Mutations in a nanobody against a ferroxidase from Euplotes crassus

Target ferroxidase: MLANKRLLLKTLSARSAFFFCSIPSDKDLPMSKYHEISDHFLESLCEQFEAIDQSEIDDVILSQGVLRIDLADEKSTYIINKQSPNKQIWLSSPMSGPYRFDLDLESNKWVGKGEDCILDLLSKELSEWTGEEVQFVYENDLL

Starting nanobody, numbered sequentially along the chain: EVQLVESGGGLVQAGGSLRLSCVASGIIIADDMLAWYRQPPGNERDWVATINLDVTNYADSVKGRFTVSRDNAKNTLYLQMNSLEPEDTATYYCWDNPHEIWGQGTLVTVSS

The two are predicted to dock like this:
């Protein structure tokens, strides 16, 4: 126990990396793992949008890595899609514009520049639009 | 060298129209998520319009007046601006989301 601690502290500084901002996931994330994680994320998010009152959401369609949500105003559409070459999730918000998110391997959250999380952004925008609290959650919170 | 170059800005009377172009060189922007932003004098850069896949989104202030489109064969993003108002006066920038590349901007001035 002690020897492993001393070796870890003396020999390698890899553990001190947790003090830095997350490294973009495309360096260390295998493509097959990216697909597994991003597909499950979009499936979970699709289900959460489908649970919102039909008076607020016209349609929710997930197909081939693209999640489309048509709001009940007949002209506002969210697009949330995989971008495999960059191992990212892209968001086109009808309210605030374009975003891109990288998977943070330590937290398993999709984070953007400035470390904003996609689910926090969506929760804020959908709560404002519906006039009531909407909270999107990560899959691990659904265990 | 990787560049986005905007053009088509100028002086126009209120109620007029302009078409902005953004030509990419050194990268292919086909199928990228692309956006237009604008920076009014003395203000922060504001989102204007996005095109992602076949879906376009617009800021409320331009909805119904502006149309974003692209021509993948010409590696070009467009912004058609109709019914221009003095509040549309700004430097307009195109942005290529996956590469985080901005153009140098094109100035649009709308006179009342």
């Amino acid at each position: 126990m002690l020897a492993n601690k001393r070796l870890l502290l003396k020999t390698l500084s890899a553990r001190s990396a947790f003090f830095f901002c997350s490294i973009p996931s495309d360096k260390d994330l295998p493509m097959s793992k990216y697909h597994e994680i991003s597909d499950h994320f979009l499936e979970s998010l699709c289900e959460q949008f489908e649970a919102i009152d039909q008076s607020e959401i016209d349609d929710v369609i997930l197909s081939q890595g693209v999640l489309r949500i048509d709001l009940a105003d007949e002209k506002s559409t969210y697009i949330i899609n995989k971008q495999s070459p960059n191992k990212q999730i892209w968001l086109s918000s009808p309210m605030s514009g374009p975003y891109r998110f990288d998977l943070d391997l330590e937290s398993n959250k999709w984070v953007g520049k400035g470390e904003d999380c996609i689910l926090d952004l969506l929760s804020k925008e959908l709560s404002e639009w519906t006039g009531e609290e909407v909270q999107f959650v990560y899959e691990n919170d659904l265990l | 060298e990787v560049q986005l170059v905007e053009s088509g800005g100028g002086l126009v009377q209120a109620g007029g129209s302009l078409r902005l172009s953004c030509v990419a060189s050194g990268i292919i922007i086909a199928d990228d998520m692309l956006a237009w932003y604008r920076q009014p004098p003395g203000n922060e850069r504001d989102w204007v319009a996005t095109i992602n896949l076949d879906v376009t989104n617009y800021a409320d202030s331009v909805k119904g007046r502006f149309t974003v489109s692209r021509d993948n064969a010409k590696n070009t993003l467009y912004l058609q601006m109709n019914s221009l108002e003095p509040e549309d006066t700004a430097t307009y920038y195109c942005w290529d989301n996956p590469h985080e590349i901005w153009g140098q901007g094109t100035l649009v001035t709308v006179s009342s």

Nothing here was measured, and every structure and outcome comes from computer prediction.

1. The first candidate carries Leu53His in the binder's CDR2, where leucine rests against target Val66. Predicted affinity decreases. Histidine only grazes target Val66, Ile79 and Asn81, so its polar ring is probably a poorer partner for this aliphatic patch. Leu53 stays.

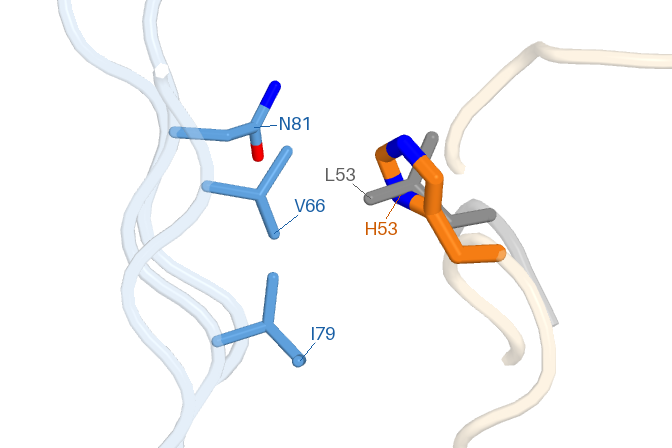
Leu53His beside target Val66, Ile79 and Asn81, with the old side chain gray, the new one orange and target residues blue. The close-ups each come from a single predicted structure, whose polar contacts are dashed; some don't hold up in repeat predictions, and the text doesn't count them.

2. This candidate combines Ala35Leu in CDR1 with Val55Thr and Asn57Ala in CDR2. Ala35 touches target Pro98, Val55 lies against target Thr77 and Ile79, and Asn57 hydrogen-bonds to target Ser92 and the Thr77 backbone while touching Pro94. Predicted affinity is far lower, and all three are dropped. The binder cannot be placed reliably on the target, so neither the new contacts nor the mutation responsible can be identified.

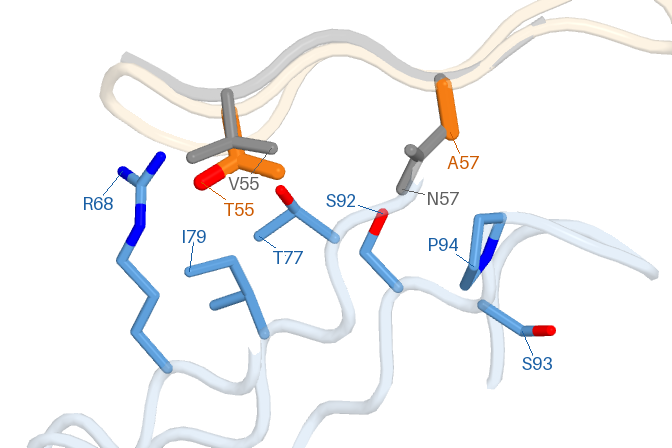
Asn57Ala and Val55Thr, laid onto the earlier design's pose, near target Thr77, Ile79, Ser92 and Pro94.

3. Asn52Gln, Asn57Gln and Glu100Gln come together. Asn52 hydrogen-bonds to target Asn81, Asn57 to target Thr77 and Ser92, and Glu100, in CDR3, forms a salt bridge with target Arg100. The set is expected to reduce affinity greatly and is discarded. Gln52 meets target Ile79 instead, Gln57 bonds to the backbone of Thr77 and Ser92, and Gln100 turns to Asn86. The whole binder shifts, losing contacts with target Leu91, Pro94 and Pro98. That displacement may explain the result, but no single mutation can be blamed.

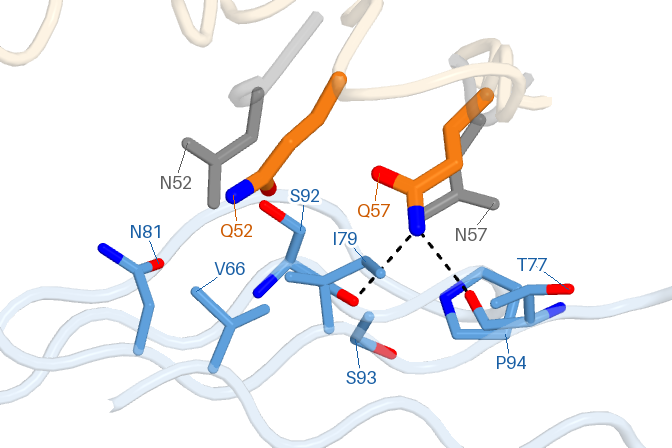
Asn57Gln and Asn52Gln with target Thr77, Ile79, Asn81 and Ser92.

4. Asn97Leu changes a CDR3 residue that touches target Arg100 and hydrogen-bonds to it through its own backbone. Predicted affinity increases, making this the best design so far. Leucine preserves both interactions and also reaches target Trp90, Pro98 and Tyr99. A nonpolar side chain probably covers this ring-rich surface better than a short amide does.

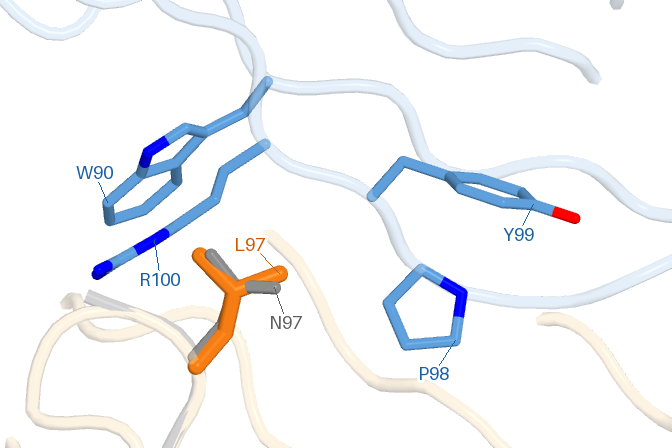
Asn97Leu among target Trp90, Pro98, Tyr99 and Arg100.

5. Leu97Gln replaces the leucine that spans target Trp90, Pro98, Tyr99 and Arg100. The candidate is far inferior by the score, so leucine remains. Glutamine still touches Trp90 and bonds to the Tyr99 backbone, but the other contacts go, including the backbone hydrogen bonds from binder residues 97 and 98 to target Arg100. In this version of the loop, the new polar bond apparently cannot repay those losses.

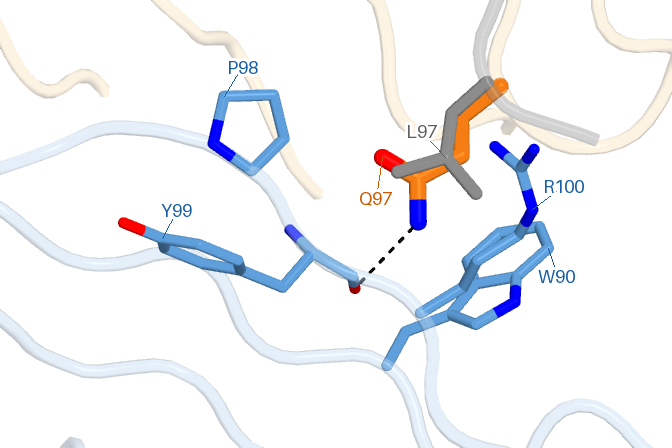
Leu97Gln with target Trp90, Pro98, Tyr99 and Arg100.

6. Asn57Asp puts a carboxylate in place of the amide that bonds to target Ser92 and the Thr77 backbone. Predicted affinity decreases sharply, and Asn57 is retained. Aspartate keeps the Ser92 bond and the contact with target Pro94, and binder Asn52 now touches Ser92, but the Thr77 bond disappears. The larger cost may be a negative charge held against the target without a positive partner.

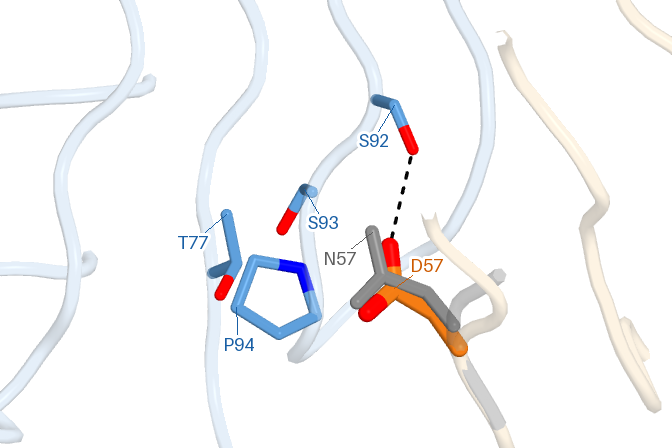
Asn57Asp near target Thr77, Ser92 and Pro94.

7. Ala35Trp greatly enlarges a CDR1 side chain that sits against target Pro98. This is expected to hurt badly and is not kept. Tryptophan still touches the proline, but binder Leu97 loses target Pro98 and Tyr99, and binder Asn57 loses its bond to Ser92. The indole seems too large for the space, pushing neighboring residues off their partners.

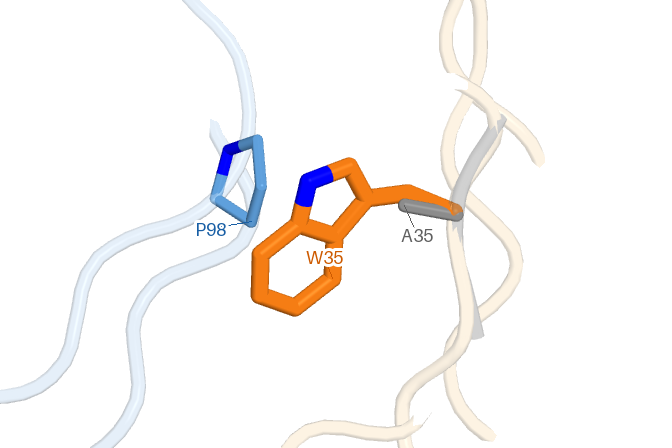
Ala35Trp at target Pro98, with the old binder laid onto the new pose.

8. Asn52Tyr alters the CDR2 residue whose contribution is a hydrogen bond to target Asn81. Predicted affinity is higher, and Tyr52 joins Leu97 in the best design so far. Tyrosine maintains that bond while lying against target Ile79, Asn81 and Trp90. It likely succeeds by offering both a broad nonpolar face and a polar group, which outweigh the contact binder Leu53 loses with target Val66.

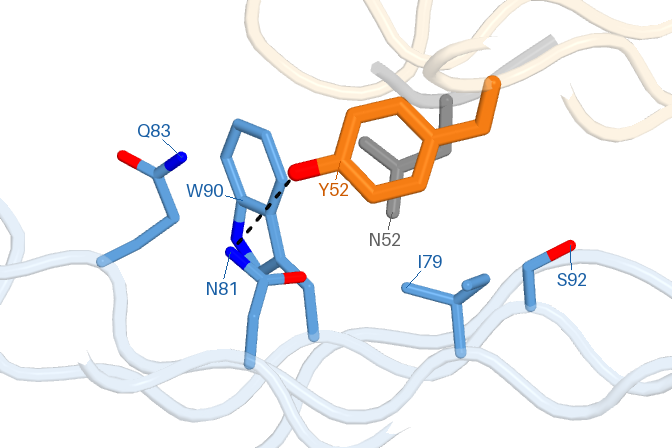
Asn52Tyr beside target Ile79, Asn81 and Trp90.

9. Three aromatic residues enter through Val55Tyr, Leu97Trp and Pro98Tyr. Val55 touches target Thr77 and Ile79, Leu97 covers target Trp90 and Pro98 through Arg100, and the binder's Pro98 meets target Trp90 and Arg100. Predicted affinity falls steeply, and none is adopted. No dependable binding arrangement emerges. The combined bulk may be excessive, but there are no trustworthy contacts to confirm this.

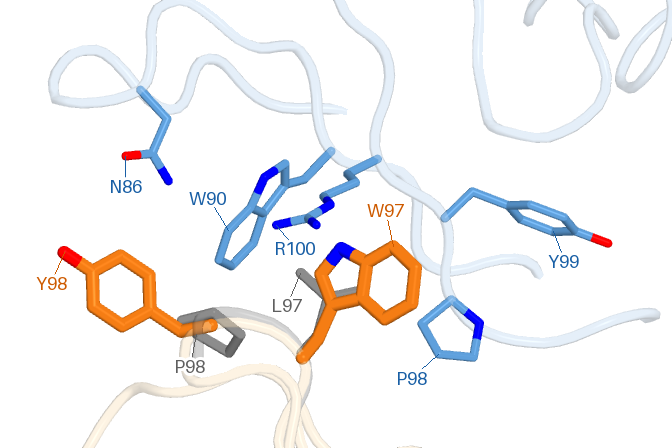
Leu97Trp and Pro98Tyr with target Trp90, Pro98, Tyr99 and Arg100.

10. Glu100Ser removes the CDR3 carboxylate that pairs with target Arg100. Predicted affinity is essentially unchanged, and the design keeps Glu100. Serine hydrogen-bonds to the same arginine, which suggests that a neutral polar partner serves about as well here as a salt bridge.

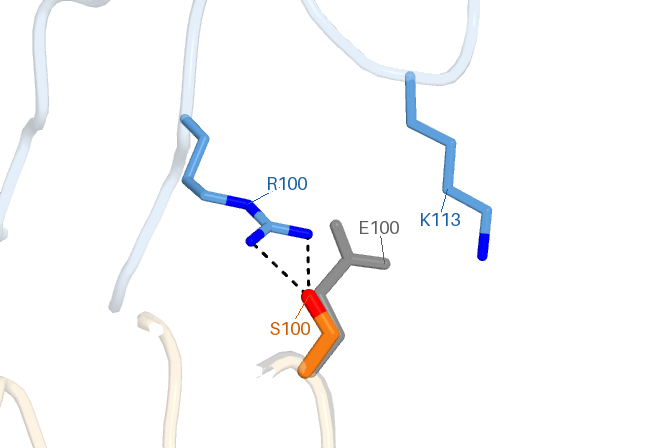
Glu100Ser near target Arg100 and Lys113.

11. Met33Gln changes a CDR1 side chain nestled against target Trp90, Leu91, Ser92 and Pro98. The mutation is expected to reduce affinity severely, so methionine stays. Glutamine still touches Pro98 and makes a hydrogen bond to Ser92, while binder Asn57 loses its own bond to that serine. Contact with Trp90 and Leu91 is gone. Although similar in length, the amide appears to be a poor substitute for a thioether in this largely hydrophobic spot.

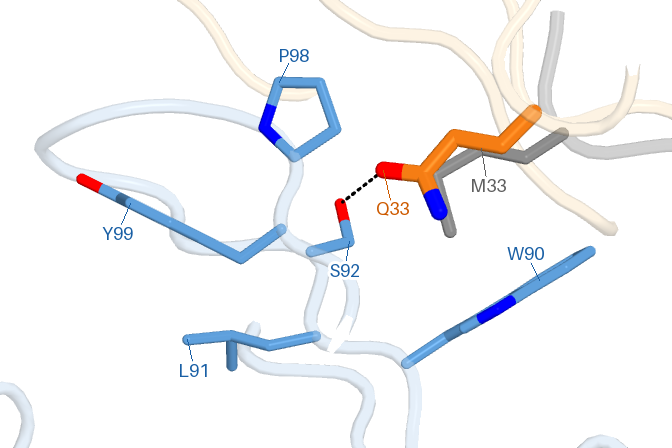
Met33Gln among target Trp90, Leu91, Ser92 and Pro98.

12. Asn57Ser shortens the residue that bonds to target Thr77 and Ser92 and touches Pro94. The score barely moves, and Asn57 is left in place. Serine retains only the Pro94 contact. The hydrogen bonds thus seem dispensable, which points to charge as the likelier problem with aspartate in candidate 6.

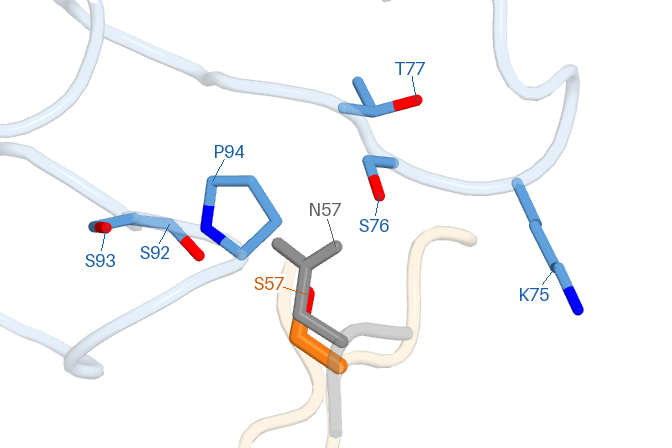
Asn57Ser near target Thr77, Ser92 and Pro94.

13. The next candidate has Tyr52Met, Val55Phe and Leu97Arg. Tyr52 bonds to target Asn81 and touches Ile79 and Trp90, Val55 meets target Thr77 and Ile79, and Leu97 lies across target Trp90 and Pro98 through Arg100. Predicted affinity is much lower, and the set is abandoned. Met52 keeps the packing and reaches target Ser92 but loses the hydrogen bond, while Phe55 trades target Thr77 for Arg68. Arg97 gives up target Pro98 and Tyr99 and brings its positive charge close to target Arg100. Repulsion is a plausible cause, though the mutations are not tested separately.

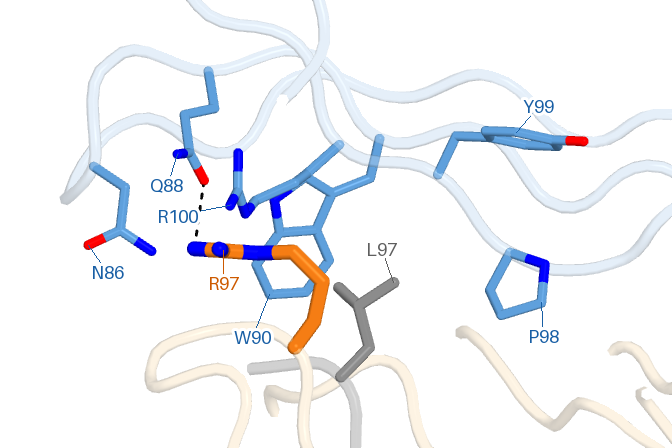
Leu97Arg with target Trp90, Pro98, Tyr99 and Arg100.

14. Tyr52Arg and Leu53Ile in CDR2 accompany Trp95Pro in CDR3. Tyr52 engages target Ile79, Asn81 and Trp90, Leu53 now rests on target Ile79, and Trp95 only brushes target Pro98. The candidate is inferior by the score and is set aside. Arg52 preserves much of tyrosine's role, including the Asn81 bond, Ile53 touches target Val66, and Pro95 has no lasting contact. Binder Leu97 loses target Trp90 and Tyr99, and binder Glu100 no longer lies against Arg100. Proline may reshape CDR3, but its share of the decline is unknown.

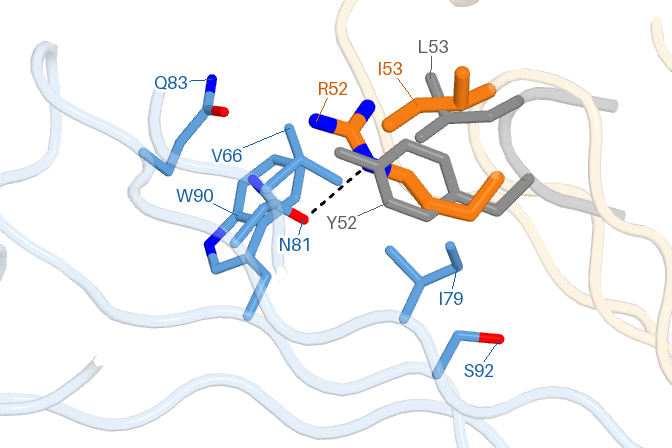
Tyr52Arg and Leu53Ile near target Val66, Ile79, Asn81 and Trp90.

15. Asp54Gly in CDR2 is combined with Leu97Gln and Pro98Asp in CDR3. Asp54 has no persistent target contact, Leu97 spans target Trp90 and Pro98 through Arg100, and the binder's Pro98 touches target Trp90 and bonds through its backbone to Arg100. Predicted affinity increases, and all three pass into the best design so far. Gly54 stays clear of the target, and Asp98 touches only Trp90. Gln97 meets Trp90 and the Tyr99 backbone as in candidate 5, but now keeps its backbone bond to Arg100. Elsewhere, binder Met33 loses target Leu91, Tyr37 loses target Pro98, and Asn57 loses its Ser92 bond. The contacts do not readily explain the gain. Since Leu97Gln alone was strongly unfavorable in an earlier design, its effect probably depends on the residues around it.

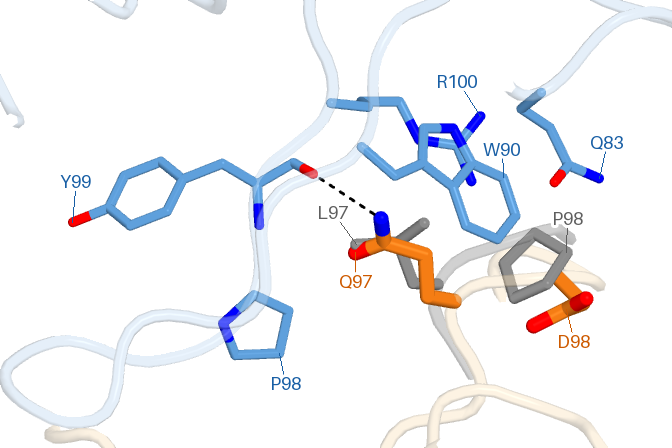
Leu97Gln and Pro98Asp with target Trp90, Pro98, Tyr99 and Arg100.

16. Met33Gly removes the side chain that now touches target Trp90, Ser92 and Pro98. This is expected to hurt, and Met33 is retained. Glycine makes no stable contact, binder Ala35 loses target Pro98 while Tyr37 regains it, and Gln97 loses its bond to target Tyr99. As with glutamine at this position, the loss of nonpolar cover over Trp90 is the likely cost.

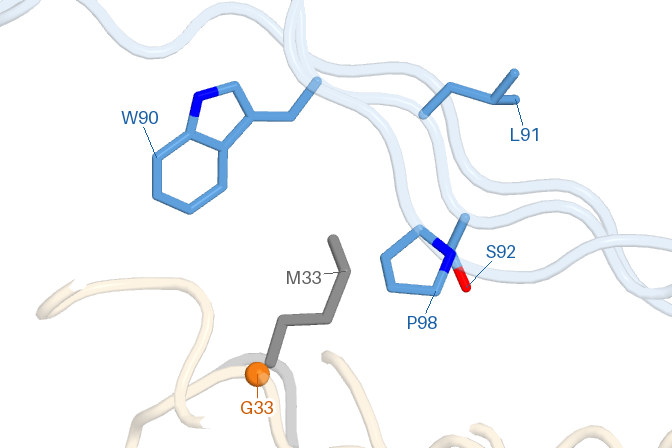
Met33Gly near target Trp90, Leu91, Ser92 and Pro98.

17. Asn57Gln lengthens a side chain that currently bonds to the target's Thr77 backbone and touches Pro94. Predicted affinity stays about level, so Asn57 remains. Glutamine keeps both interactions and adds hydrogen bonds to the side chain and backbone of target Ser92. Together with the serine variant, this suggests that hydrogen bonds at this position make little net difference.

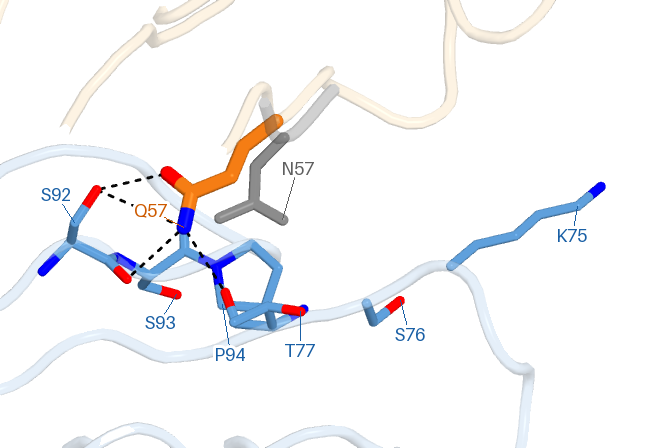
Asn57Gln beside target Thr77, Ser92 and Pro94.

The best design overall is candidate 15, which differs from the start by Asn52Tyr, Asp54Gly, Asn97Gln and Pro98Asp. Its predicted affinity is far higher than the starting nanobody's, and its interface is modelled with confidence.

Final sequence: EVQLVESGGGLVQAGGSLRLSCVASGIIIADDMLAWYRQPPGNERDWVATIYLGVTNYADSVKGRFTVSRDNAKNTLYLQMNSLEPEDTATYYCWDQDHEIWGQGTLVTVSS

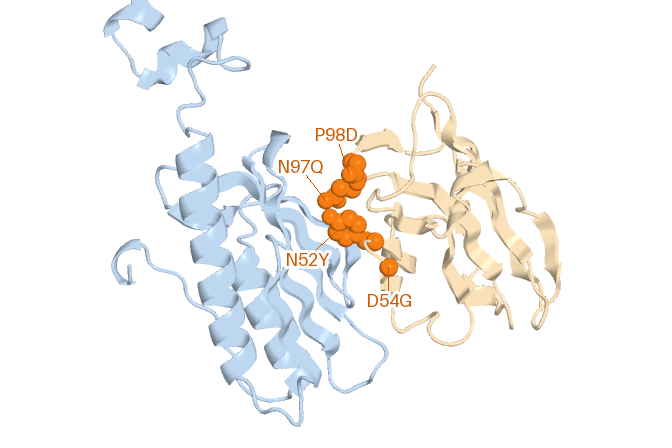
The final complex, with the target pale blue, the binder pale orange and the side chains that differ from the start as orange spheres.

The predictions favor a binder that covers the target's strand surface around Ile79, Trp90 and Pro98 with well-fitted, largely nonpolar side chains. Binder position 33 does best with methionine, and position 35 with a small residue such as alanine. Position 52 benefits from tyrosine, which lies against target Ile79 while bonding to Asn81. Aliphatic Leu53 and Val55 complete that patch, although Val55 is never varied alone. In the framework, Trp47 covers target Pro94 through Gly97, and Lys63 bonds to target Ser76, both untested.

In CDR3, the favored designs have position 97 touching target Trp90 and Tyr99 and holding a backbone bond to Arg100. Leucine achieves this, as does glutamine in the company of Gly54 and Asp98. Positions 57 and 100 are more forgiving: asparagine, serine or glutamine serves at 57, and glutamate or serine at 100.

The predictions argue against glutamine or glycine at 33, tryptophan at 35, histidine at 53 and negative charge at 57. With less certainty, because these come only in combinations, they also discourage a positive charge at 97 beside target Arg100 and several new aromatic residues at once.